Minibinder design against a Nocardioides MaoC family dehydratase

The target is a MaoC family dehydratase from Nocardioides, and the sequence used here may be one domain of the protein. The binding site spans a group of helices and a neighboring strand, with both hydrophobic and charged side chains.

Target sequence: MSTAGSVGPARMRDGALRIQAFEDWLLRDALGAPTSGERPHGAWTVVGSFRGMGEGLDGLFRMLGAGTDDGVMFGECRIEQVRPLEHEREYVVRCEVLGATRRTGRRVPVFDVVEYVTEIVEQSAGPDGTATEVVAVRCHASMIVPRPEAAA

Starting design, a minibinder of 79 residues: GRRLFDGDDLSGVRRNGGLIAVDDDDARIVLNFILDVELKLDEFVKANDPSDFEDDEDFRREFRRAVEDLREDAEKELQ

The two are predicted to dock like this:
């Protein structure tokens, strides 16, 4: 009665994000959106955290117990945007894996739903020189991780 | 072909109670496409300097080619 491959809580080291205007221009073109705007495209609220994760997407997949070819997919994503993202601004990116719930299904017989939270954080100096942080974007998300070995 | 976005926001992403929630198949396809494009973008900007191209349009065209298959695949999955 061994439980194989459980994913537990883990925190990634802090990362950084800066959205260069030409990167947003390229992303917008690829998405079919207008190629310029006063602010980065809304997609950066999601993909900015993947760009800025301190251990990269490879690090996230290791924390999920999966490789890039294992068919990992987005599950749910809930985005809370408190402040707009800005071109050329430095952000800290935080990511924490919360845990996994094992499920069964028709198309994927056994899979895990792995929940994680990302934050894109503004750091700035207050009027008196003290550092302040504001979470500009928080995503509460999940990944669907197939576990074909467990189905046997 | 049909564009996946027409504006500056995640128009294909559903909103849930004052938060933006992604919880249906089309929204997942769009978000996975966006993730794949970002991965290509990161690779592209690390490997290519804008100054190595004659102009910005050549630079854009090269990236557009790099993601063309991803766009086509996503459009097929949405239909």
């Amino acid at each position: 009665m061994s439980t194989a491959g459980s994913v537990g809580p883990a925190r990634m080291r802090d990362g950084a994000l800066r959205i260069q205007a030409f990167e947003d221009w390229l992303l917008r073109d690829a998405l079919g959106a207008p190629t310029s705007g006063e602010r980065p495209h809304g997609a950066w609220t999601v993909v900015g955290s993947f760009r800025g994760m301190g251990e990269g997407l490879d690090g996230l997949f290791r924390m999920l117990g999966a490789g890039t070819d294992d068919g990992v997919m987005f599950g749910e994503c809930r985005i809370e945007q408190v402040r707009p993202l800005e071109h050329e601004r430095e952000y800290v990116v935080r990511c924490e894996v919360l845990g996994a719930t094992r499920r069964t299904g028709r198309r994927v017989p056994v899979f895990d739903v792995v929940e994680y939270v990302t934050e894109i954080v503004e750091q700035s100096a207050g009027p008196d020189g003290t550092a302040t942080e504001v979470v500009a974007v928080r995503c509460h998300a999940s990944m669907i991780v197939p576990r074909p070995e467990a189905a046997a | 072909g049909r564009r996946l976005f027409d504006g500056d926001d995640l128009s294909g992403v559903r909103r849930n109670g004052g938060l933006i929630a992604v919880d249906d198949d089309d929204a997942r396809i769009v978000l996975n496409f966006i993730l794949d494009v970002e991965l290509k973008l990161d690779e592209f900007v690390k490997a290519n300097d804008p100054s190595d191209f004659e102009d910005d349009e050549d630079f854009r065209r090269e990236f557009r080619r790099a993601v063309e298959d991803l766009r086509e695949d996503a459009e097929k999955e949405l239909q």

All structures and outcomes here are computed, and none is measured. Each round mutates the parent, meaning the best design so far. Target residues are labeled as such, and all others belong to the binder.

1. Arg14Leu with Ala21Val leaves predicted affinity about the same. Position 14 has no steady contact with the target before or after. Ala21 only grazes target Cys77 and Arg78, while the larger valine rests against that arginine, to no evident benefit. The parent is kept.

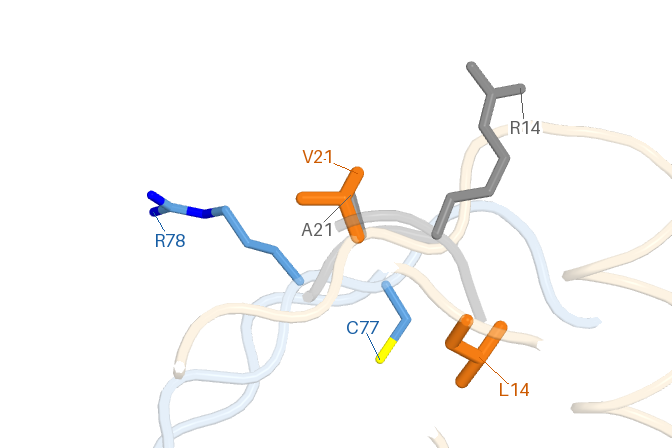
Ala21Val and Arg14Leu with target Cys77 and Arg78, showing old side chains in gray, new ones in orange and target residues in blue. Throughout, dashed lines are the polar contacts of just the one model drawn; a bond that most other predictions lack is treated as absent in the text.

2. Leu31Gln, Glu38Asp, Asp42Asn and Phe63Tyr together rank worse. Gln31 keeps the leucine's contact with target Phe74 but loses target Val46. Asp38 retains a salt bridge to target Arg51, whereas neutral Asn42 gives one up. Tyr63 adds a contact with target Ala30. A polar amide in the hydrophobic spot at position 31 is one plausible cost, and none of the mutations is kept.

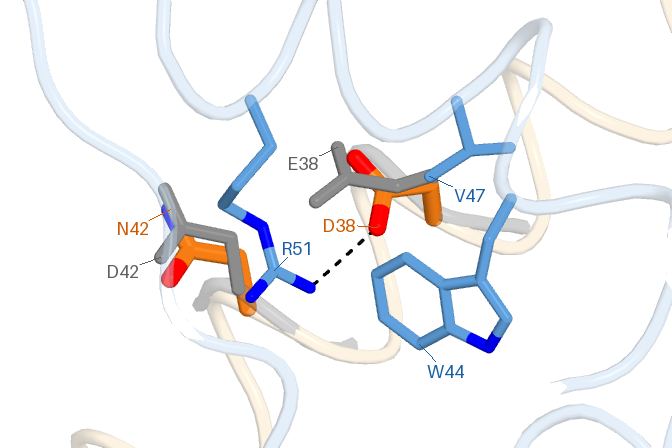
Glu38Asp and Asp42Asn with target Trp44, Val47 and Arg51.

3. With Asp8Gln, Arg28Ala, Glu38Asp and Phe44Leu, the design is predicted to bind more weakly. Position 8 loses its salt bridge to target Arg28 and its backbone hydrogen bond to target Gly42, and position 44 no longer reaches target Leu26. The binder shifts, and Phe5 and Gly7 let go of target His41. The losses are too scattered to assign to one mutation, and the parent stays.

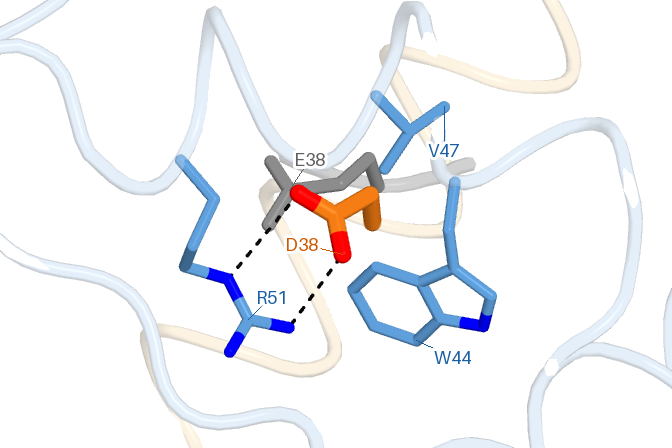
Glu38Asp with target Trp44, Val47 and Arg51.

4. Glu38Arg, Pro50Lys, Arg64Ile and Val67Glu are strongly disfavored by the calculation and are dropped. The variant cannot be placed reliably, so any explanation rests on the parent. There, Glu38 pairs with target Arg51 and Arg64 with target Asp29. The mutations would turn the first pair into like charges and remove the second, which probably contributes.

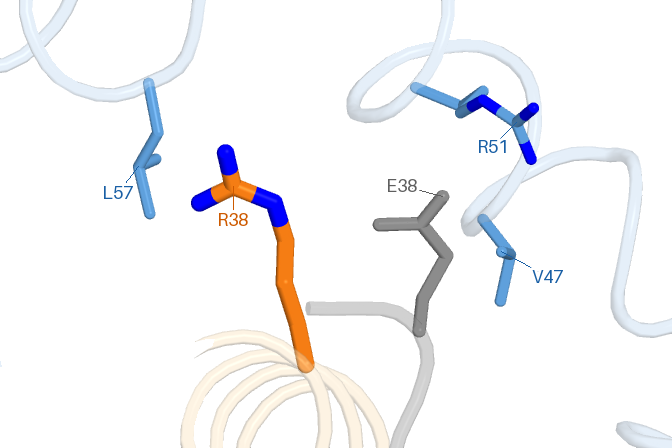
Glu38Arg with target Val47, Arg51 and Leu57.

5. Asp56Gln with Phe63Tyr lowers predicted affinity. Gln56 loses the aspartate's packing against target Trp25, while Tyr63 keeps target Leu26 and adds target Ala30. Elsewhere, Ile34 comes away from target Ala43 and Val47. Either the lost packing or a hydroxyl on a nonpolar patch could be responsible. The parent is unchanged.

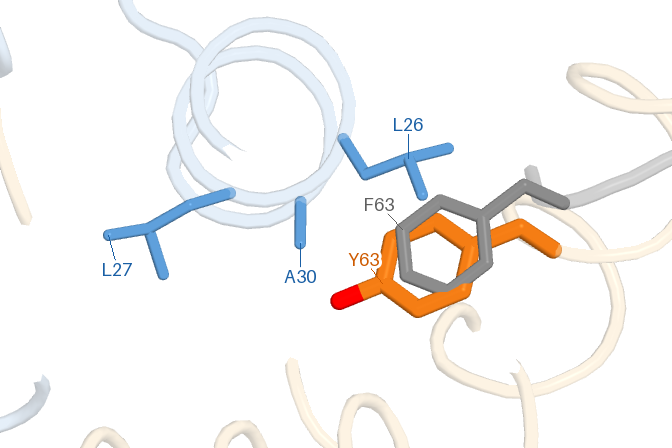
Phe63Tyr with target Leu26, Leu27 and Ala30.

6. Leu4Ile, Leu19Pro, Ala21Val and Asp42Glu rank about level with the parent, which is retained. Positions 4 and 21 still only brush the target, and position 19 moves from target Glu80 to target Arg78. Glu42 lies against target Arg51 without the aspartate's salt bridge, suggesting that this particular bridge is dispensable.

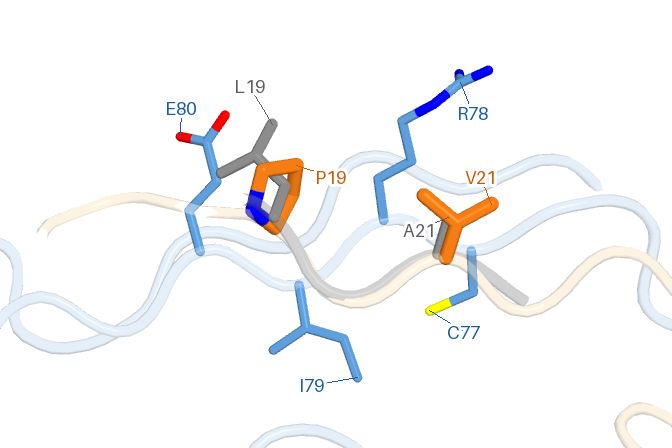
Leu19Pro and Ala21Val with target Cys77, Arg78, Ile79 and Glu80.

7. With Ala21Arg, Asn32Glu, Leu39Phe and Phe63Glu, predicted affinity falls sharply, and no dependable model of the complex emerges. In the parent, Asn32 meets target Phe74, Leu39 meets target Leu57 and Phe63 meets target Leu26. Burying a carboxylate against a hydrophobic side chain is costly, so the new glutamates are likely suspects. The set is discarded.

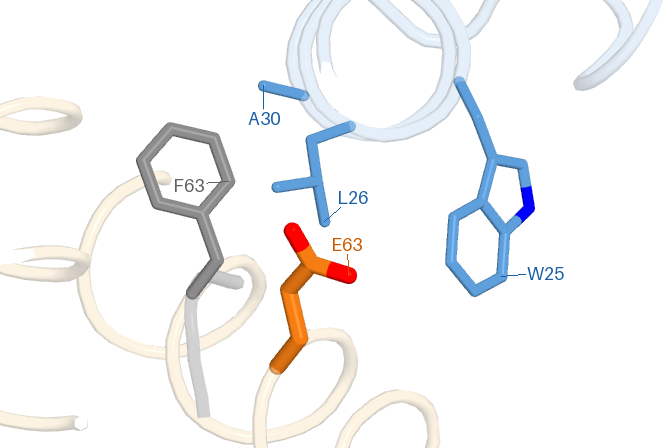
Phe63Glu laid onto the parent's pose, with target Trp25, Leu26 and Ala30.

8. Phe5Leu and Arg71Tyr make no appreciable difference to predicted affinity. Leu5 holds on to target Leu31 but loses target His41, and Tyr71 lacks the arginine's hydrogen bond to the backbone of target Ala30. Those lost contacts appear to matter little. Neither mutation is adopted.

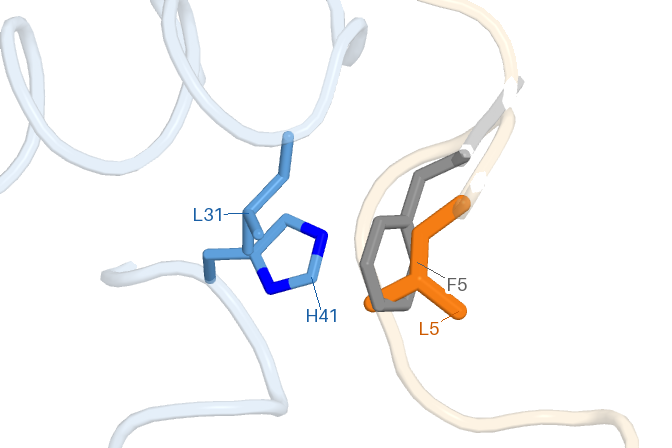
Phe5Leu with target Leu31 and His41.

9. Asp9Glu, Ile20Val, Asp56Asn and Phe59Val are disfavored by the calculation. Position 9 remains marginal. Val20 keeps the backbone hydrogen bond to target Ile79 but not the side-chain packing. Asn56 leaves target Trp25, and Val59 reaches neither target Phe22 nor target Leu26, both of which the phenylalanine covers. Losing that aromatic cover is a plausible cause, and the parent stands.

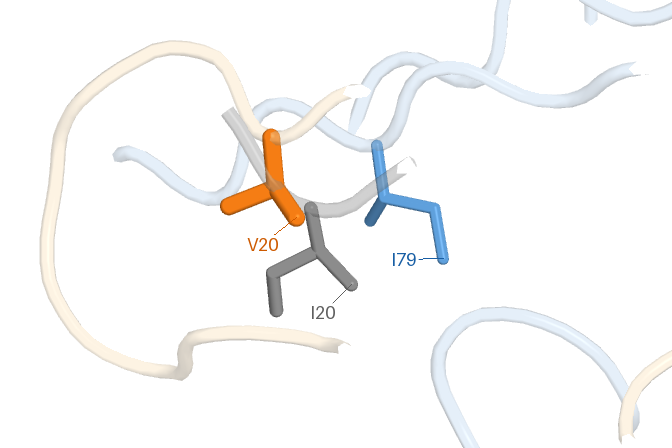
Ile20Val with target Ile79.

10. With Arg15Asp and Val22Leu, the design is predicted to bind more tightly. Position 15 has no steady contact in either form. Leu22 preserves the backbone hydrogen bond to target Cys77 and now packs against that residue too. Leu31 gains target Glu76 and Cys77, and Leu35 gains target Leu57, although Ile20 and Ile34 lose some packing. The longer leucine probably fills space beside the target strand. Both mutations enter the parent.

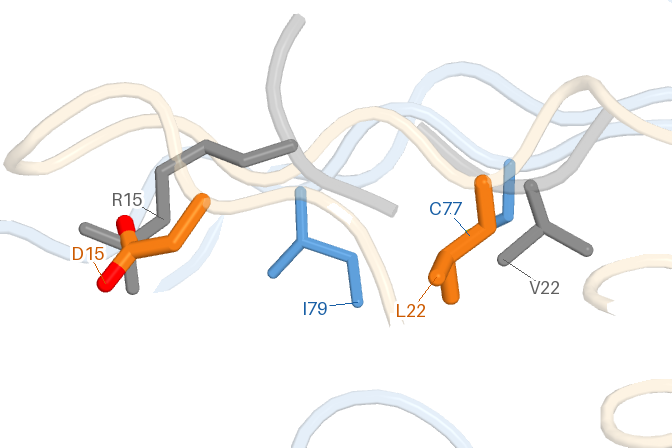
Val22Leu and Arg15Asp with target Cys77 and Ile79.

11. Ile20Val with Ile34Leu raises predicted affinity. Ile34 packs only against target Val46 in the parent, whereas Leu34 spans target Ala43, Val46 and Val47. Val20 retains the backbone bond to target Ile79, Gly17 gains one to target Gln81, and Val13 and Asp15 pick up target Ile79 and Pro84, respectively. Leucine branches farther from the backbone than isoleucine, which may suit this patch of small nonpolar residues. Both mutations are carried forward.

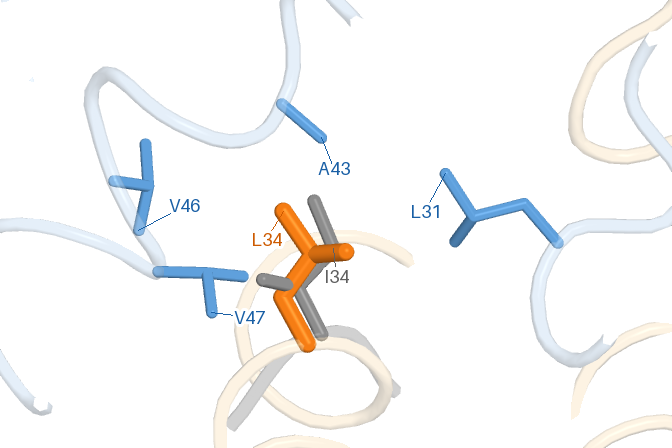
Ile34Leu with target Leu31, Ala43, Val46 and Val47.

12. Leu41Tyr and Asp56Ile rank worse. Leu41 sits among target Leu26, Trp44 and Arg51, but the tyrosine keeps only the arginine. Ile56 still contacts target Trp25. Phe44 loses target Leu26, and new contacts, including a salt bridge from Lys46 to target Asp58, do not compensate. The ring may fit poorly in the leucine's space. The parent is kept.

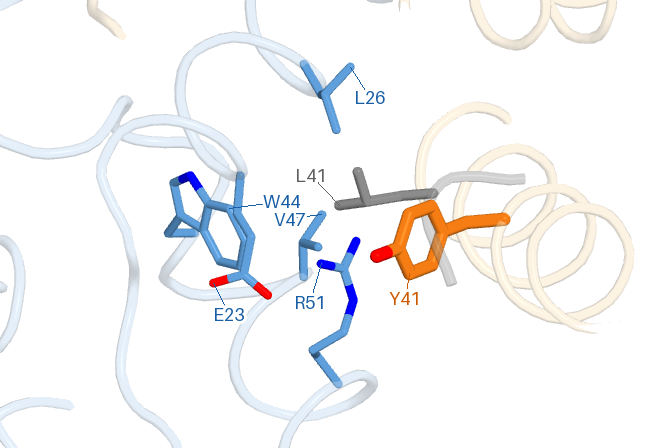
Leu41Tyr with target Glu23, Leu26, Trp44, Val47 and Arg51.

13. Leu31Phe with Leu41Glu gives much lower predicted affinity, and both are dropped. Phe31 keeps target Phe74 and Cys77 and trades target Glu76 for target Val46 and Ile79. Glu41 forms a salt bridge with target Arg51 but abandons target Leu26 and Trp44. The contacts gained by Val13, Asp15 and Gly17 in round 11 also disappear. A charge pair seems a poor substitute for hydrophobic packing at 41, though the bulk of Phe31 may contribute.

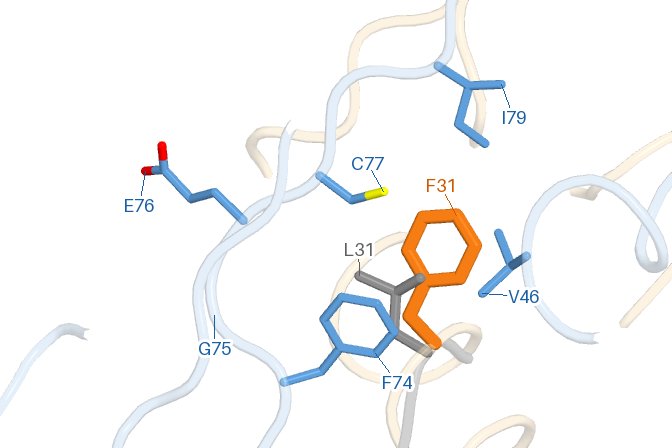
Leu31Phe with target Val46, Phe74, Cys77 and Ile79.

14. Leu19Asn, Leu41Asp, Asp42Trp and Asp56Phe rank far worse, with no trustworthy placement on the target. Judging from the parent, Asp41 would put a charge beside target Leu26 and Trp44, and Trp42 would replace a small partner of target Arg51 with a bulky ring. Either could disrupt the interface, as could the other mutations. The parent remains.

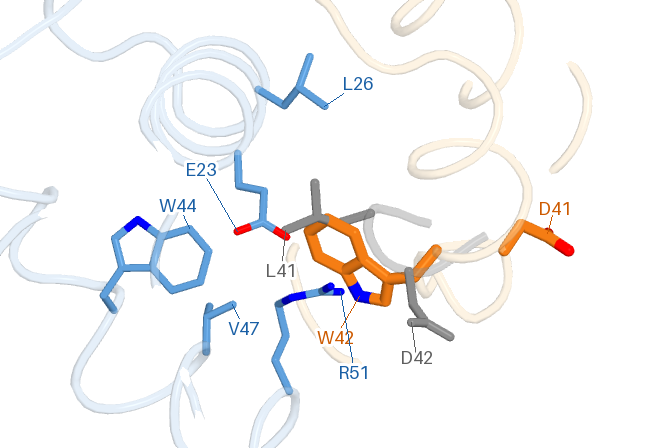
Leu41Asp and Asp42Trp laid onto the parent's pose, with target Glu23, Leu26, Trp44, Val47 and Arg51.

15. After Ala21Glu and Asp23Asn, predicted affinity is essentially unchanged. Glu21 leans on target Arg78, which the alanine hardly reaches, and Asn23 contacts target Glu76 as the aspartate does. Arg71 gains a hydrogen bond to target Ala30, while Val13 and Gly17 lose their contacts. Positions 21 and 23 seem tolerant, and neither mutation is taken up.

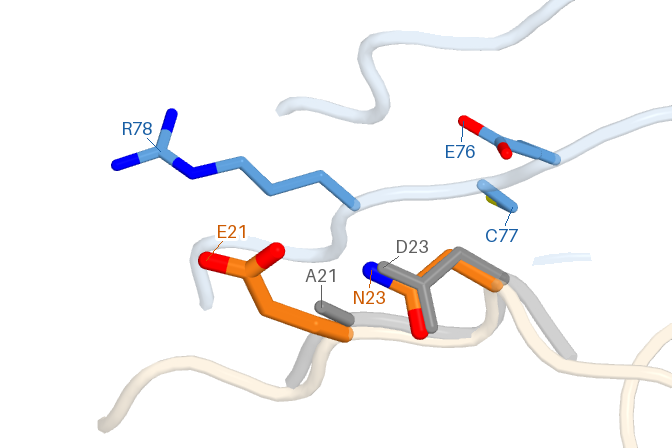
Ala21Glu and Asp23Asn with target Glu76, Cys77 and Arg78.

16. The variant with Leu31Gln and Glu38Leu is predicted to bind far more weakly. Gln31 stays against target Phe74 and Cys77 and adds a hydrogen bond to the backbone of target Gly75. Leu38 packs against target Trp44, Val47 and Arg51 but cannot form the glutamate's salt bridge. Asp42 also ends up near the like charge of target Glu23. Poorer charge pairing and a polar group at 31 probably outweigh the new contacts. The parent stays.

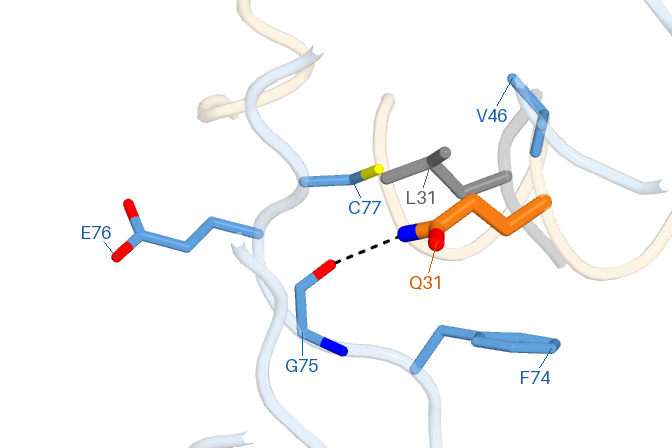
Leu31Gln with target Val46, Phe74, Gly75, Glu76 and Cys77.

17. Ser11Leu, Arg14Leu, Leu19Thr and Asp24Gly are favored by the calculation. Where Ser11 and Arg14 make little or no contact, Leu11 meets target Leu31 and Leu14 meets target Ala43. Position 19 moves from target Glu80 to target Arg78, and position 24 stays out of contact. Asp15 now engages target His41 and the backbone of target Gly42, while Phe5, Gly7 and Asp8 lose contacts. The binder's first helix appears to take over from the loop before it. Arg14Leu brings no gain in round 1, so any benefit from it probably depends on its surroundings. All four mutations are kept.

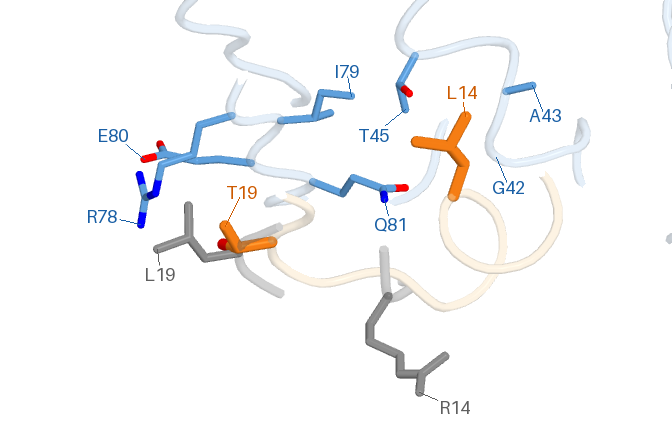
Leu19Thr and Arg14Leu with target Gly42, Ala43, Arg78, Glu80 and Gln81.

The best design is the product of round 17, and it ranks far better than the start. It carries Ser11Leu, Arg14Leu, Arg15Asp, Leu19Thr, Ile20Val, Val22Leu, Asp24Gly and Ile34Leu.

Final sequence: GRRLFDGDDLLGVLDNGGTVALDGDDARIVLNFLLDVELKLDEFVKANDPSDFEDDEDFRREFRRAVEDLREDAEKELQ

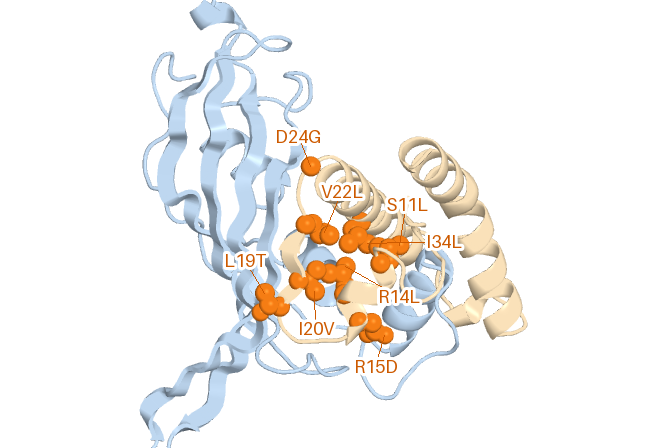
The whole final complex, with the target in pale blue, the binder in pale orange and side chains that differ from the start as orange spheres.

The predictions favor a binder that pairs a strand with the target's strand and lays leucine-rich helices over the adjacent hydrophobic surface. Since every round changes several residues, preferences at single positions are inferences. Gly18, Val20 and Leu22 make backbone hydrogen bonds to target Gln81, Ile79 and Cys77, with leucine at 22 adding side-chain packing. Leu31, Leu34 and Leu35 cover target Ala43, Val46, Val47, Phe50 and Phe74, and Leu41 fits against target Leu26 and Trp44. Leucines at 11 and 14 extend this nonpolar face, and phenylalanines at 44, 59 and 63 gather around target Leu26.

The favored designs also answer the target's charges, with glutamate at 38 for target Arg51 and arginines at 60 and 64 for target Asp29, and they keep Asp56 beside target Trp25. Positions 5, 19, 21, 23 and 71 accept some variation. The calculation disfavors variants that put polar or aromatic residues at 31 or 41, shrink the rings at 44 or 59, add polarity at 63, or shorten, neutralize or reverse the charged side chain at 38. A new hydrogen bond or salt bridge is not expected to make up for lost hydrophobic packing at the center of this site.